The site on this Baoshanvirus oxidoreductase posed a problem of mixed chemistry. Its helices and loops placed hydrophobic side chains beside charged ones, mostly acidic, and covering such a surface risks stripping water from charges without supplying new partners. The binder was a nanobody, numbered here sequentially along its chain, as is the target. All structures, and all gains and losses in binding, were computed rather than measured.

Target sequence: MEELKSLKEVEVEKDSQDNLILFISQNNCGKCTVLEFGIPSYMDALELDIPVAHINIDDLEEGRELAEDYYELTSTPTLIAYKKGEQVGRQNSVEGIQQLDALVKDLGISLS

Starting nanobody: QVQLQESGGGLVQAGGSLRLSCAASGRTDSILAVGWFRQAPGKEREFVATITSKRGSTYYTDSVKGRFTISRDNAKNTVYLQMNSLKPDDTAVYYCAAWTNVYDLGSLDPDSTYWGQGTQVTVSS

Computed backbone of the complex, before any changes:
């Protein structure tokens, strides 16, 4: 999982990857903490090689408010799937790891 | 089913080291990840470190990065937590956890998580 500190780095990552999942978190978010280790474990268990970028909006160089506006955030954790730089799926207010299944399917990747 | 047994806890001076062990038995081939959690008196149980079963990927909470190392010995079905540069704030009961279902990864729910009994770590100043 790639730890990024700016929106510019996110845009570079989107351009360099055919598939990308963006994980958006904030401080004092228990469900975000679960996903920080849950996402790598999910990818390992299912033998998936989908690149994942992680940003914490409280640590971004551009500041929290700009990130909230740019991603139209209503909640964290938020997961966004990009295919060739285009958003193809999104999960707001992630309650559990099973919501990754929907994003993997949005990327056109079979779960078996 | 899976059973977990922690060992290696004890009393240590600040700056010292301990190695915790989490020995797994039963259907150990079904384990997808193993984690360490800790609980200090009057506090909620908190995540410390994880290691994944297939790729051995590791993740640590920020307060232990650079001081703690999680590792595994598959021949012994054992996961270790090497704790260096211990601080009084590391004092807690340490629990190992295991998940066997991909959709339960990271859950603290007793119905979704196999827990050990815990081992006490006490760091004196």
């Amino acid at each position: 999982m790639e730890e990024l500190k700016s929106l510019k780095e996110v845009e570079v990552e989107k351009d360099s990857q055919d598939n990308l999942i963006l994980f958006i978190s904030q401080n004092n978010c228990g469900k975000c903490t679960v996903l920080e280790f849950g996402i790598p474990s999910y990818m390992d268990a299912l033998e998936l090689d989908i690149p994942v970028a992680h940003i914490n909006i409280d640590d971004l160089e551009e500041g929290r408010e700009l990130a909230e506006d740019y991603y139209e955030l209503t909640s964290t954790p938020t997961l966004i799937a990009y295919k060739k730089g285009e958003q193809v799926g999104r999960q707001n207010s992630v309650e559990g790891i099973q919501q990754l299944d929907a994003l993997v399917k949005d990327l056109g990747i079979s779960l078996s | 089913q899976v059973q977990l047994q922690e060992s290696g806890g004890g009393l240590v001076q600040a700056g010292g080291s301990l190695r915790l062990s989490c020995a797994a038995s039963g259907r150990t081939d079904s384990i997808l990840a193993v984690g360490w959690f800790r609980q200090a008196p009057g506090k909620e149980r908190e995540f410390v470190a994880t290691i994944t079963s297939k790729r051995g990927s590791t993740y640590y909470t920020d307060s232990v990065k650079g001081r703690f190392t999680i590792s595994r010995d598959n021949a012994k079905n054992t996961v270790y937590l090497q704790m260096n540069s211990l601080k009084p704030d590391d004092t807690a009961v340490y629990y190992c956890a295991a998940w066997t279902n991909v959709y339960d990864l990271g859950s603290l729910d007793p119905d979704s998580t196999y827990w050990g009994q815990g081992t006490q770590v006490t760091v004196s100043s």

Each variant carried replacements in the binder and was compared with the reference, the best design up to that point.

## Variant 1: Arg55Asn/Val102Lys

Arg55, in CDR2, formed salt bridges with target Asp44 and Asp49, while Val102, in CDR3, lay against target Tyr42 and Leu46. Compared with the reference, the pair produced looser predicted binding. Asn55 still hydrogen-bonded to target Asp44, but both bridges vanished, and Lys102 reached only Leu46. Removing a cation from an acidic patch and adding one beside hydrophobic residues could both have cost.

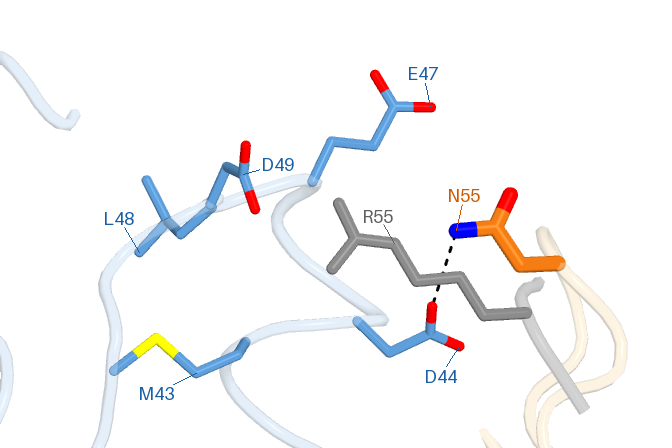
Arg55Asn, with the old side chain in gray, the new in orange, and target residues including Asp44 and Asp49 in blue. Only one of the repeated predictions is pictured each time, with dashes for its possible hydrogen bonds; the discussion ignores those that don't recur across predictions.

## Variant 2: Leu32Val/Val34Met

In CDR1, Leu32 rested on target Ala45, and Val34 made no lasting contact. For this variant, the predicted affinity declined. Neither new residue engaged the target. Valine was probably too short to reach Ala45, though methionine may also have disturbed the binder internally.

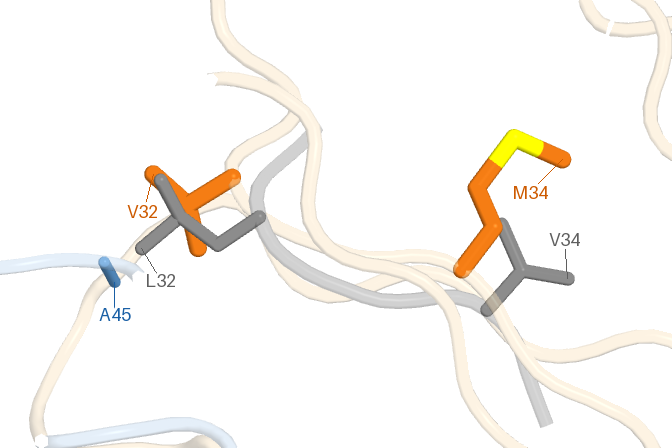
Leu32Val/Val34Met near target Ala45.

## Variant 3: Thr52Leu/Lys54Val

Thr52 touched target Ser41 and hydrogen-bonded to Asp44, and Lys54 formed a salt bridge with target Glu47. The predicted effect was a severe impairment. Leu52 kept the packing without the hydrogen bond, Val54 lost contact, and binder Arg55 gave up bonds involving backbone atoms. Nonpolar side chains apparently could not sustain this polar network.

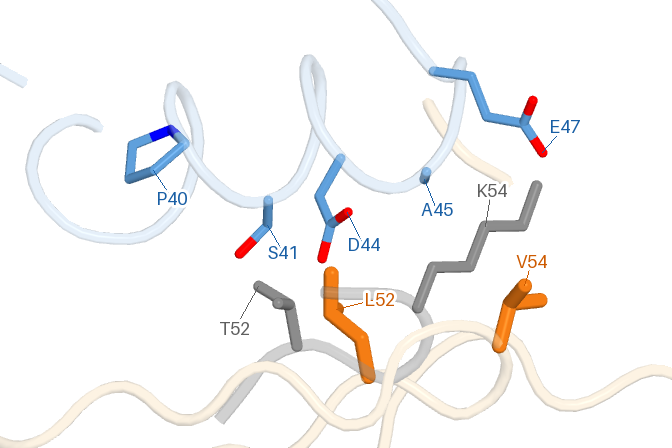
Thr52Leu/Lys54Val beside target Ser41, Asp44 and Glu47.

## Variant 4: Leu105Phe/Thr113Leu

In CDR3, Leu105 lay against target Ser41 and Tyr42, while Thr113 had no steady partner. Together the replacements produced tighter predicted binding, and this became the reference. Phe105 additionally covered target Gly38, and binder Leu108 gained target Val34. Leu113 made no steady contact. Broader hydrophobic coverage may have helped, but neither replacement could be credited alone.

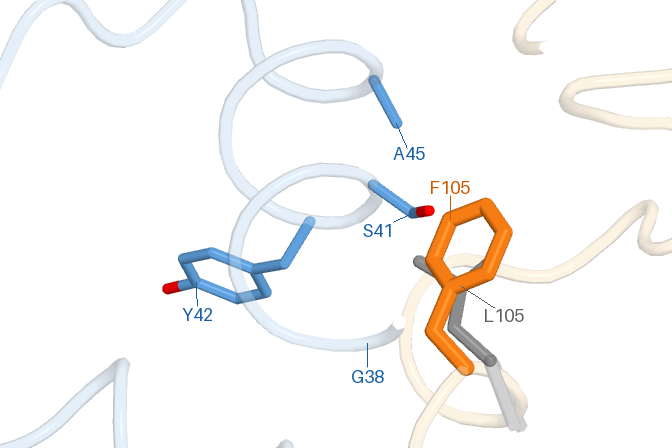
Leu105Phe beside target Gly38, Ser41 and Tyr42.

## Variant 5: Thr52Asn/Gly56Phe

Thr52 was hydrogen-bonded to target Asp44, which Gly56 only grazed. The predicted affinity held steady, and the reference was retained. Asn52 bonded to target Ser41 instead, while Phe56 found no partner. One polar contact seemingly stood in for another.

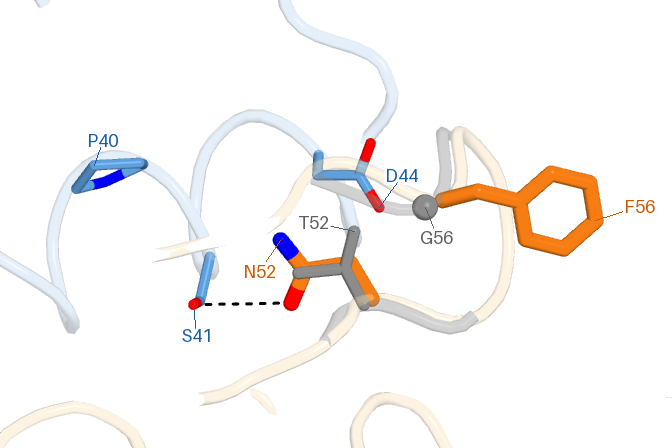
Thr52Asn/Gly56Phe near target Ser41 and Asp44.

## Variant 6: Lys54Tyr/Arg55His

Lys54 and Arg55 supplied salt bridges to target Glu47, Asp44 and Asp49. Replacing them was a probable impairment in the model. Tyr54 hydrogen-bonded to Glu47 and His55 stayed against Asp44, but the bridges were gone. Largely neutral side chains appeared to be poor substitutes for cations here.

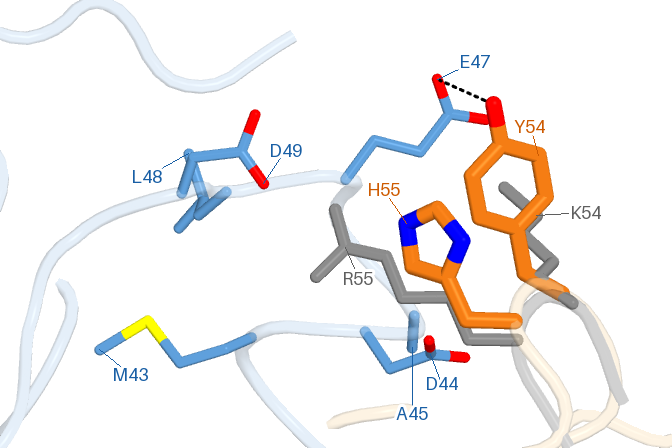
Lys54Tyr/Arg55His among target Asp44, Glu47 and Asp49.

## Variant 7: Ser57Asn/Phe105Leu

Ser57 brushed target Asp44, and Phe105 covered target Gly38, Ser41 and Tyr42. The pair gave about equivalent predicted binding and was not kept. Asn57 made no steady contact, and Leu105 touched only Ser41. The ring thus seemed dispensable, hinting that Leu113 had contributed to the gain in variant 4.

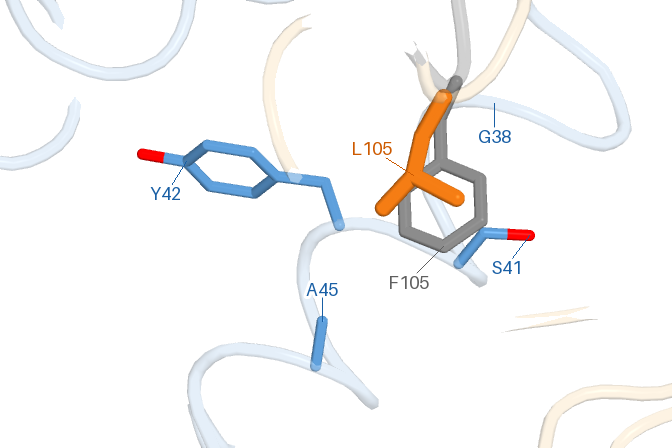
Phe105Leu beside target Gly38, Ser41 and Tyr42.

## Variant 8: Ser57His/Thr100Val

Ser57 had only marginal contact with target Asp44, and Thr100 had no steady contact. The predicted affinity improved, making this the reference. His57 merely skimmed target Asp49 and Val100 remained unengaged, so their own contacts did not explain the gain. The binder shifted, however, bringing its Ala33 and framework Phe37 against the target's Phe37, perhaps a better hydrophobic fit.

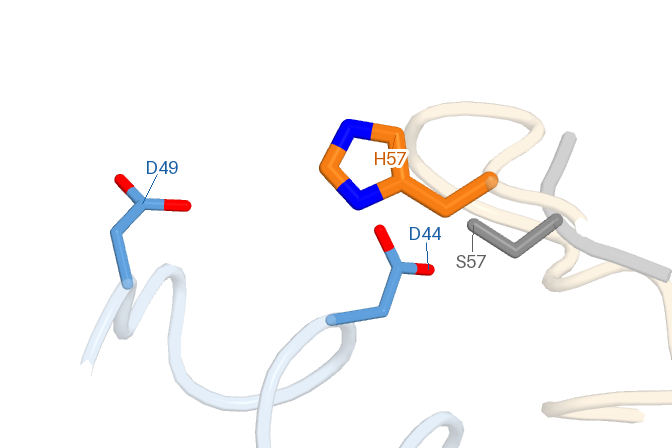
Ser57His near target Asp44 and Asp49.

## Variant 9: Tyr59Ile/Ala97Val

In the shifted pose, Tyr59 touched target Met1 and Pro40 and hydrogen-bonded to Glu3 and Glu36. Binder Ala97 just reached target Phe37. The computed result was a large impairment. Ile59 touched target Pro40 and Asp44 without hydrogen bonds, and Val97 gained nothing. Lost bonds or crowding around position 97 could have been responsible.

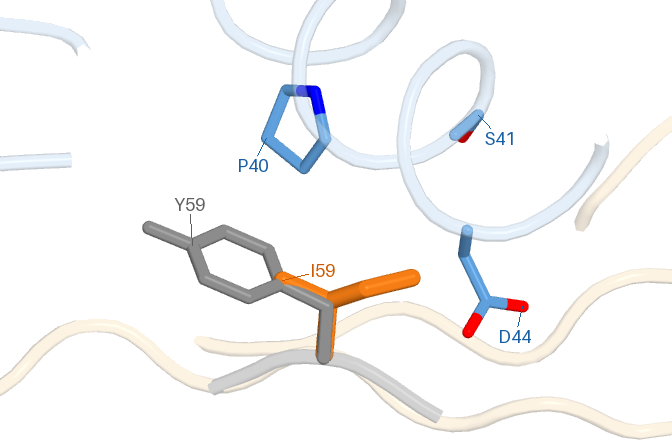
Tyr59Ile near target Pro40, Ser41 and Asp44, with the old binder laid onto the new pose.

## Variant 10: Leu108Phe/Leu113Ala

Leu108 nestled among target Lys31, Val34, Leu35 and the Val94–Gly96 loop, with a backbone hydrogen bond to Glu95. Leu113 now lay on target Val34 and Phe37. This variant produced far looser predicted binding. The pose moved, and both positions lost contact. Phenylalanine may have been too bulky for its niche, and alanine too short.

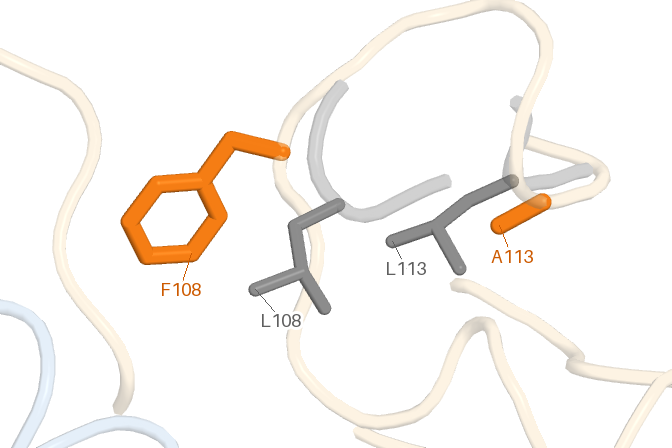
Leu108Phe/Leu113Ala, with the old binder laid onto the new pose and no target residue close enough to draw.

## Variant 11: Phe105Ile/Leu113Ala

Phe105 and Leu113 both touched target Val34, and Leu113 also met target Phe37. The predicted affinity fell steeply. The binder moved again, setting Ile105 against target Phe37 and Ser41 and leaving Ala113 without contact. Two large losses sharing Leu113Ala suggested that this leucine supported the pose, although it was never replaced alone.

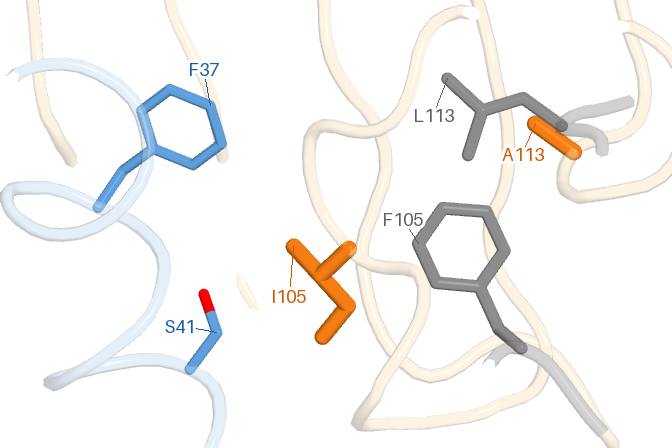
Phe105Ile/Leu113Ala near target Phe37 and Ser41, with the old binder laid onto the new pose.

## Variant 12: Ala97Ile/Pro110Glu

Binder Ala97 sat at the fringe of target Phe37, and Pro110 lay on target Val34. The model indicated a severe impairment. Ile97 and Glu110 packed against those same residues, but binder Tyr59 lost target Glu36. A carboxylate against valine is generally unfavorable, and, as in variant 9, a larger residue at 97 may have crowded the binder.

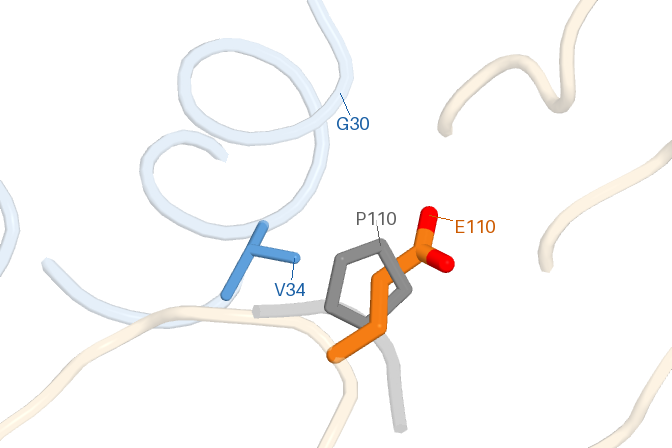
Pro110Glu beside target Gly30 and Val34.

## Variant 13: Thr50Pro/Pro110Tyr

Thr50 contacted target Phe37 and Pro40, while Pro110 touched only target Val34. The pair produced tighter predicted binding and became the reference. Pro50 kept both contacts, Tyr110 spread over target Gly30, Thr33 and Val34, and the backbone of binder Ser53 gained a hydrogen bond to target Asp44. A flat ring plausibly suited these small helical residues, though proline may have shared the credit.

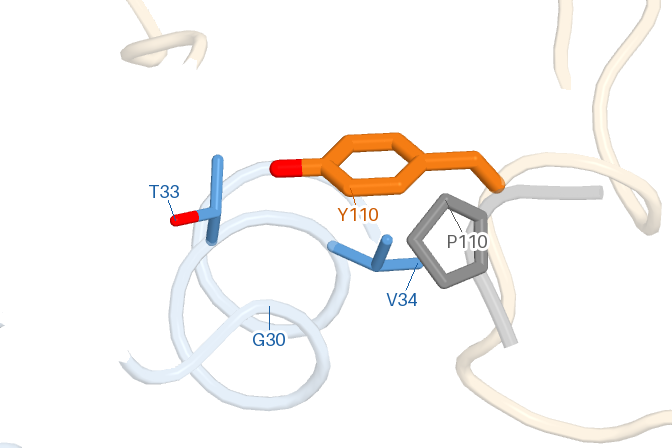
Pro110Tyr against target Gly30, Thr33 and Val34.

## Variant 14: Thr52Ser/Ser107Thr

Thr52 touched target Pro40 and hydrogen-bonded to Asp44, and Ser107 lay at the edge of target Glu95 and Gly96. The predicted affinity declined. Ser52 kept its bond but lost Pro40, Thr107 only brushed Glu95, and binder Asp109 lost a salt bridge to target Lys31. Since asparagine had been tolerated at 52, that position may have needed some bulk as well as polarity.

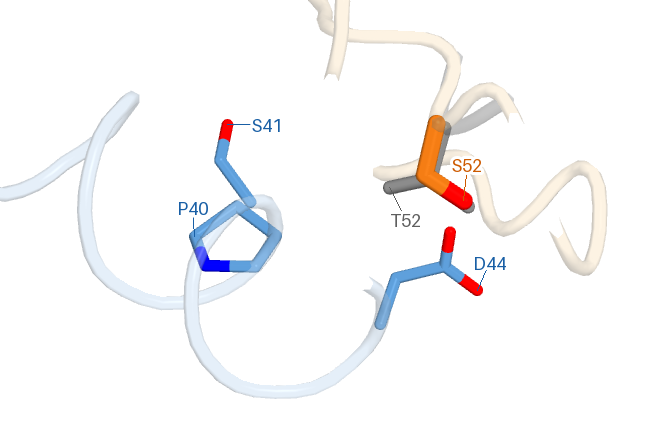
Thr52Ser beside target Pro40, Ser41 and Asp44.

## Variant 15: Gly35Lys/Ser107Lys

Binder Gly35 scarcely touched target Phe37, and Ser107 bordered target Glu95 and Gly96. The predicted effect was a severe impairment. No reliable bound arrangement emerged, so contacts could not be assigned. A lysine at 35 would presumably have forced bulk and charge toward the target's aromatic ring.

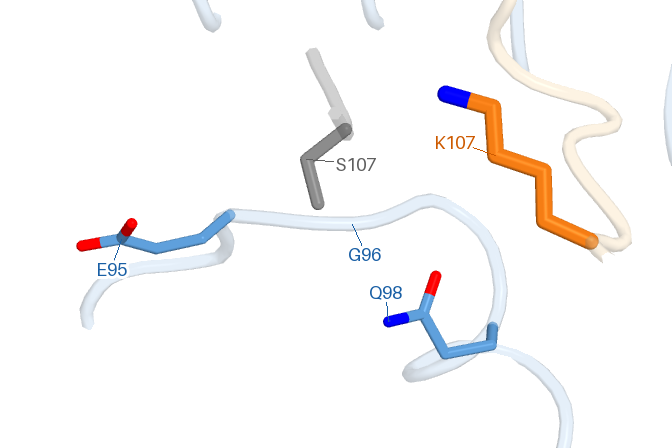
Ser107Lys near target Glu95, Gly96 and Gln98, with the variant laid onto the reference pose.

## Variant 16: Gly35Asp/Tyr110Leu

Gly35 bordered target Phe37, and Tyr110 covered target Gly30, Thr33 and Val34. Predicted binding was far looser, and again the complex could not be modelled with confidence. Losses with both charges at 35 suggested a lack of room or an intolerance of buried charge, though removing the ring at 110 may have contributed.

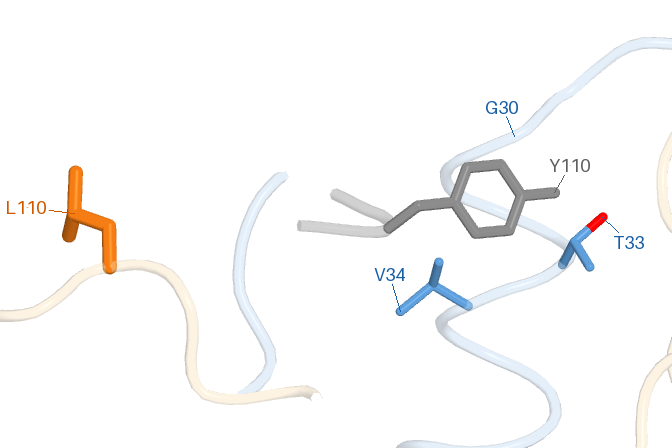
Tyr110Leu near target Gly30, Thr33 and Val34, with the variant laid onto the reference pose.

## Variant 17: Tyr59Thr/Tyr110Phe

Tyr59 touched target Met1 and Pro40 and bonded to the backbone of Glu36, while Tyr110 lay across target Gly30, Thr33 and Val34. The predicted affinity held steady, and the reference stayed. Phe110 preserved the packing, so the hydroxyl seemed unnecessary. Thr59 only grazed Met1, and this tolerance pointed toward Ala97Val as the likelier burden in variant 9.

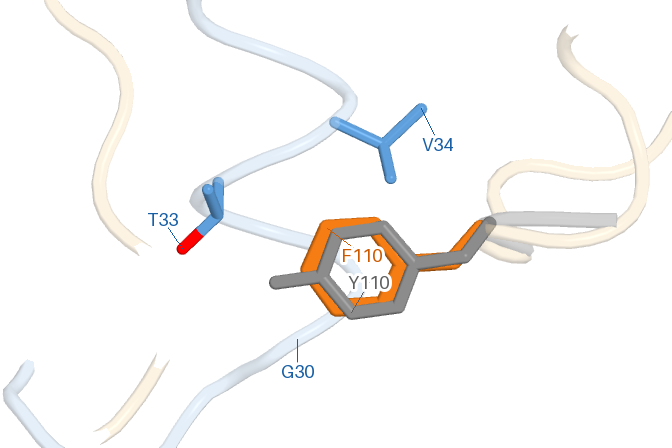
Tyr110Phe against target Gly30, Thr33 and Val34.

## What the predictions favored

The best design was variant 13, carrying Thr50Pro/Ser57His/Thr100Val/Leu105Phe/Pro110Tyr/Thr113Leu. It was predicted to bind far better than the starting nanobody.

Final nanobody: QVQLQESGGGLVQAGGSLRLSCAASGRTDSILAVGWFRQAPGKEREFVAPITSKRGHTYYTDSVKGRFTISRDNAKNTVYLQMNSLKPDDTAVYYCAAWVNVYDFGSLDYDSLYWGQGTQVTVSS

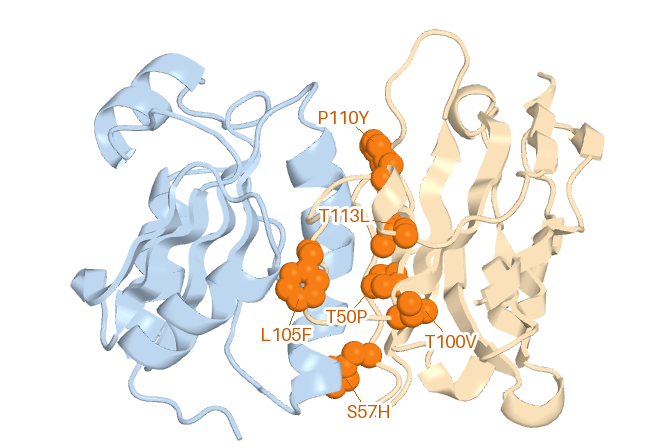
The final complex, with the target in pale blue, the binder in pale orange, and side chains that differ from the start as orange spheres.

The predictions favored hydrophobic coverage of the target's Val34 and Phe37. Binder Phe37, Phe47, Pro50, Trp99 and Leu113 gathered around the target's ring, Leu108 fitted between Val34 and the Val94–Gly96 loop, and an aromatic residue at 110 covered the adjoining helix. At the acidic patch of target Asp44, Glu47 and Asp49, they favored binder Lys54 and Arg55, supported by threonine or asparagine at 52, with Leu32 reaching target Ala45 nearby.

Because replacements came in pairs, the cautions remained inferences. The predictions argued against removing the CDR2 cations, shortening Leu32 or Leu113, enlarging Leu108, placing charge at 102 or 110, and filling the space left by binder Gly35 and Ala97.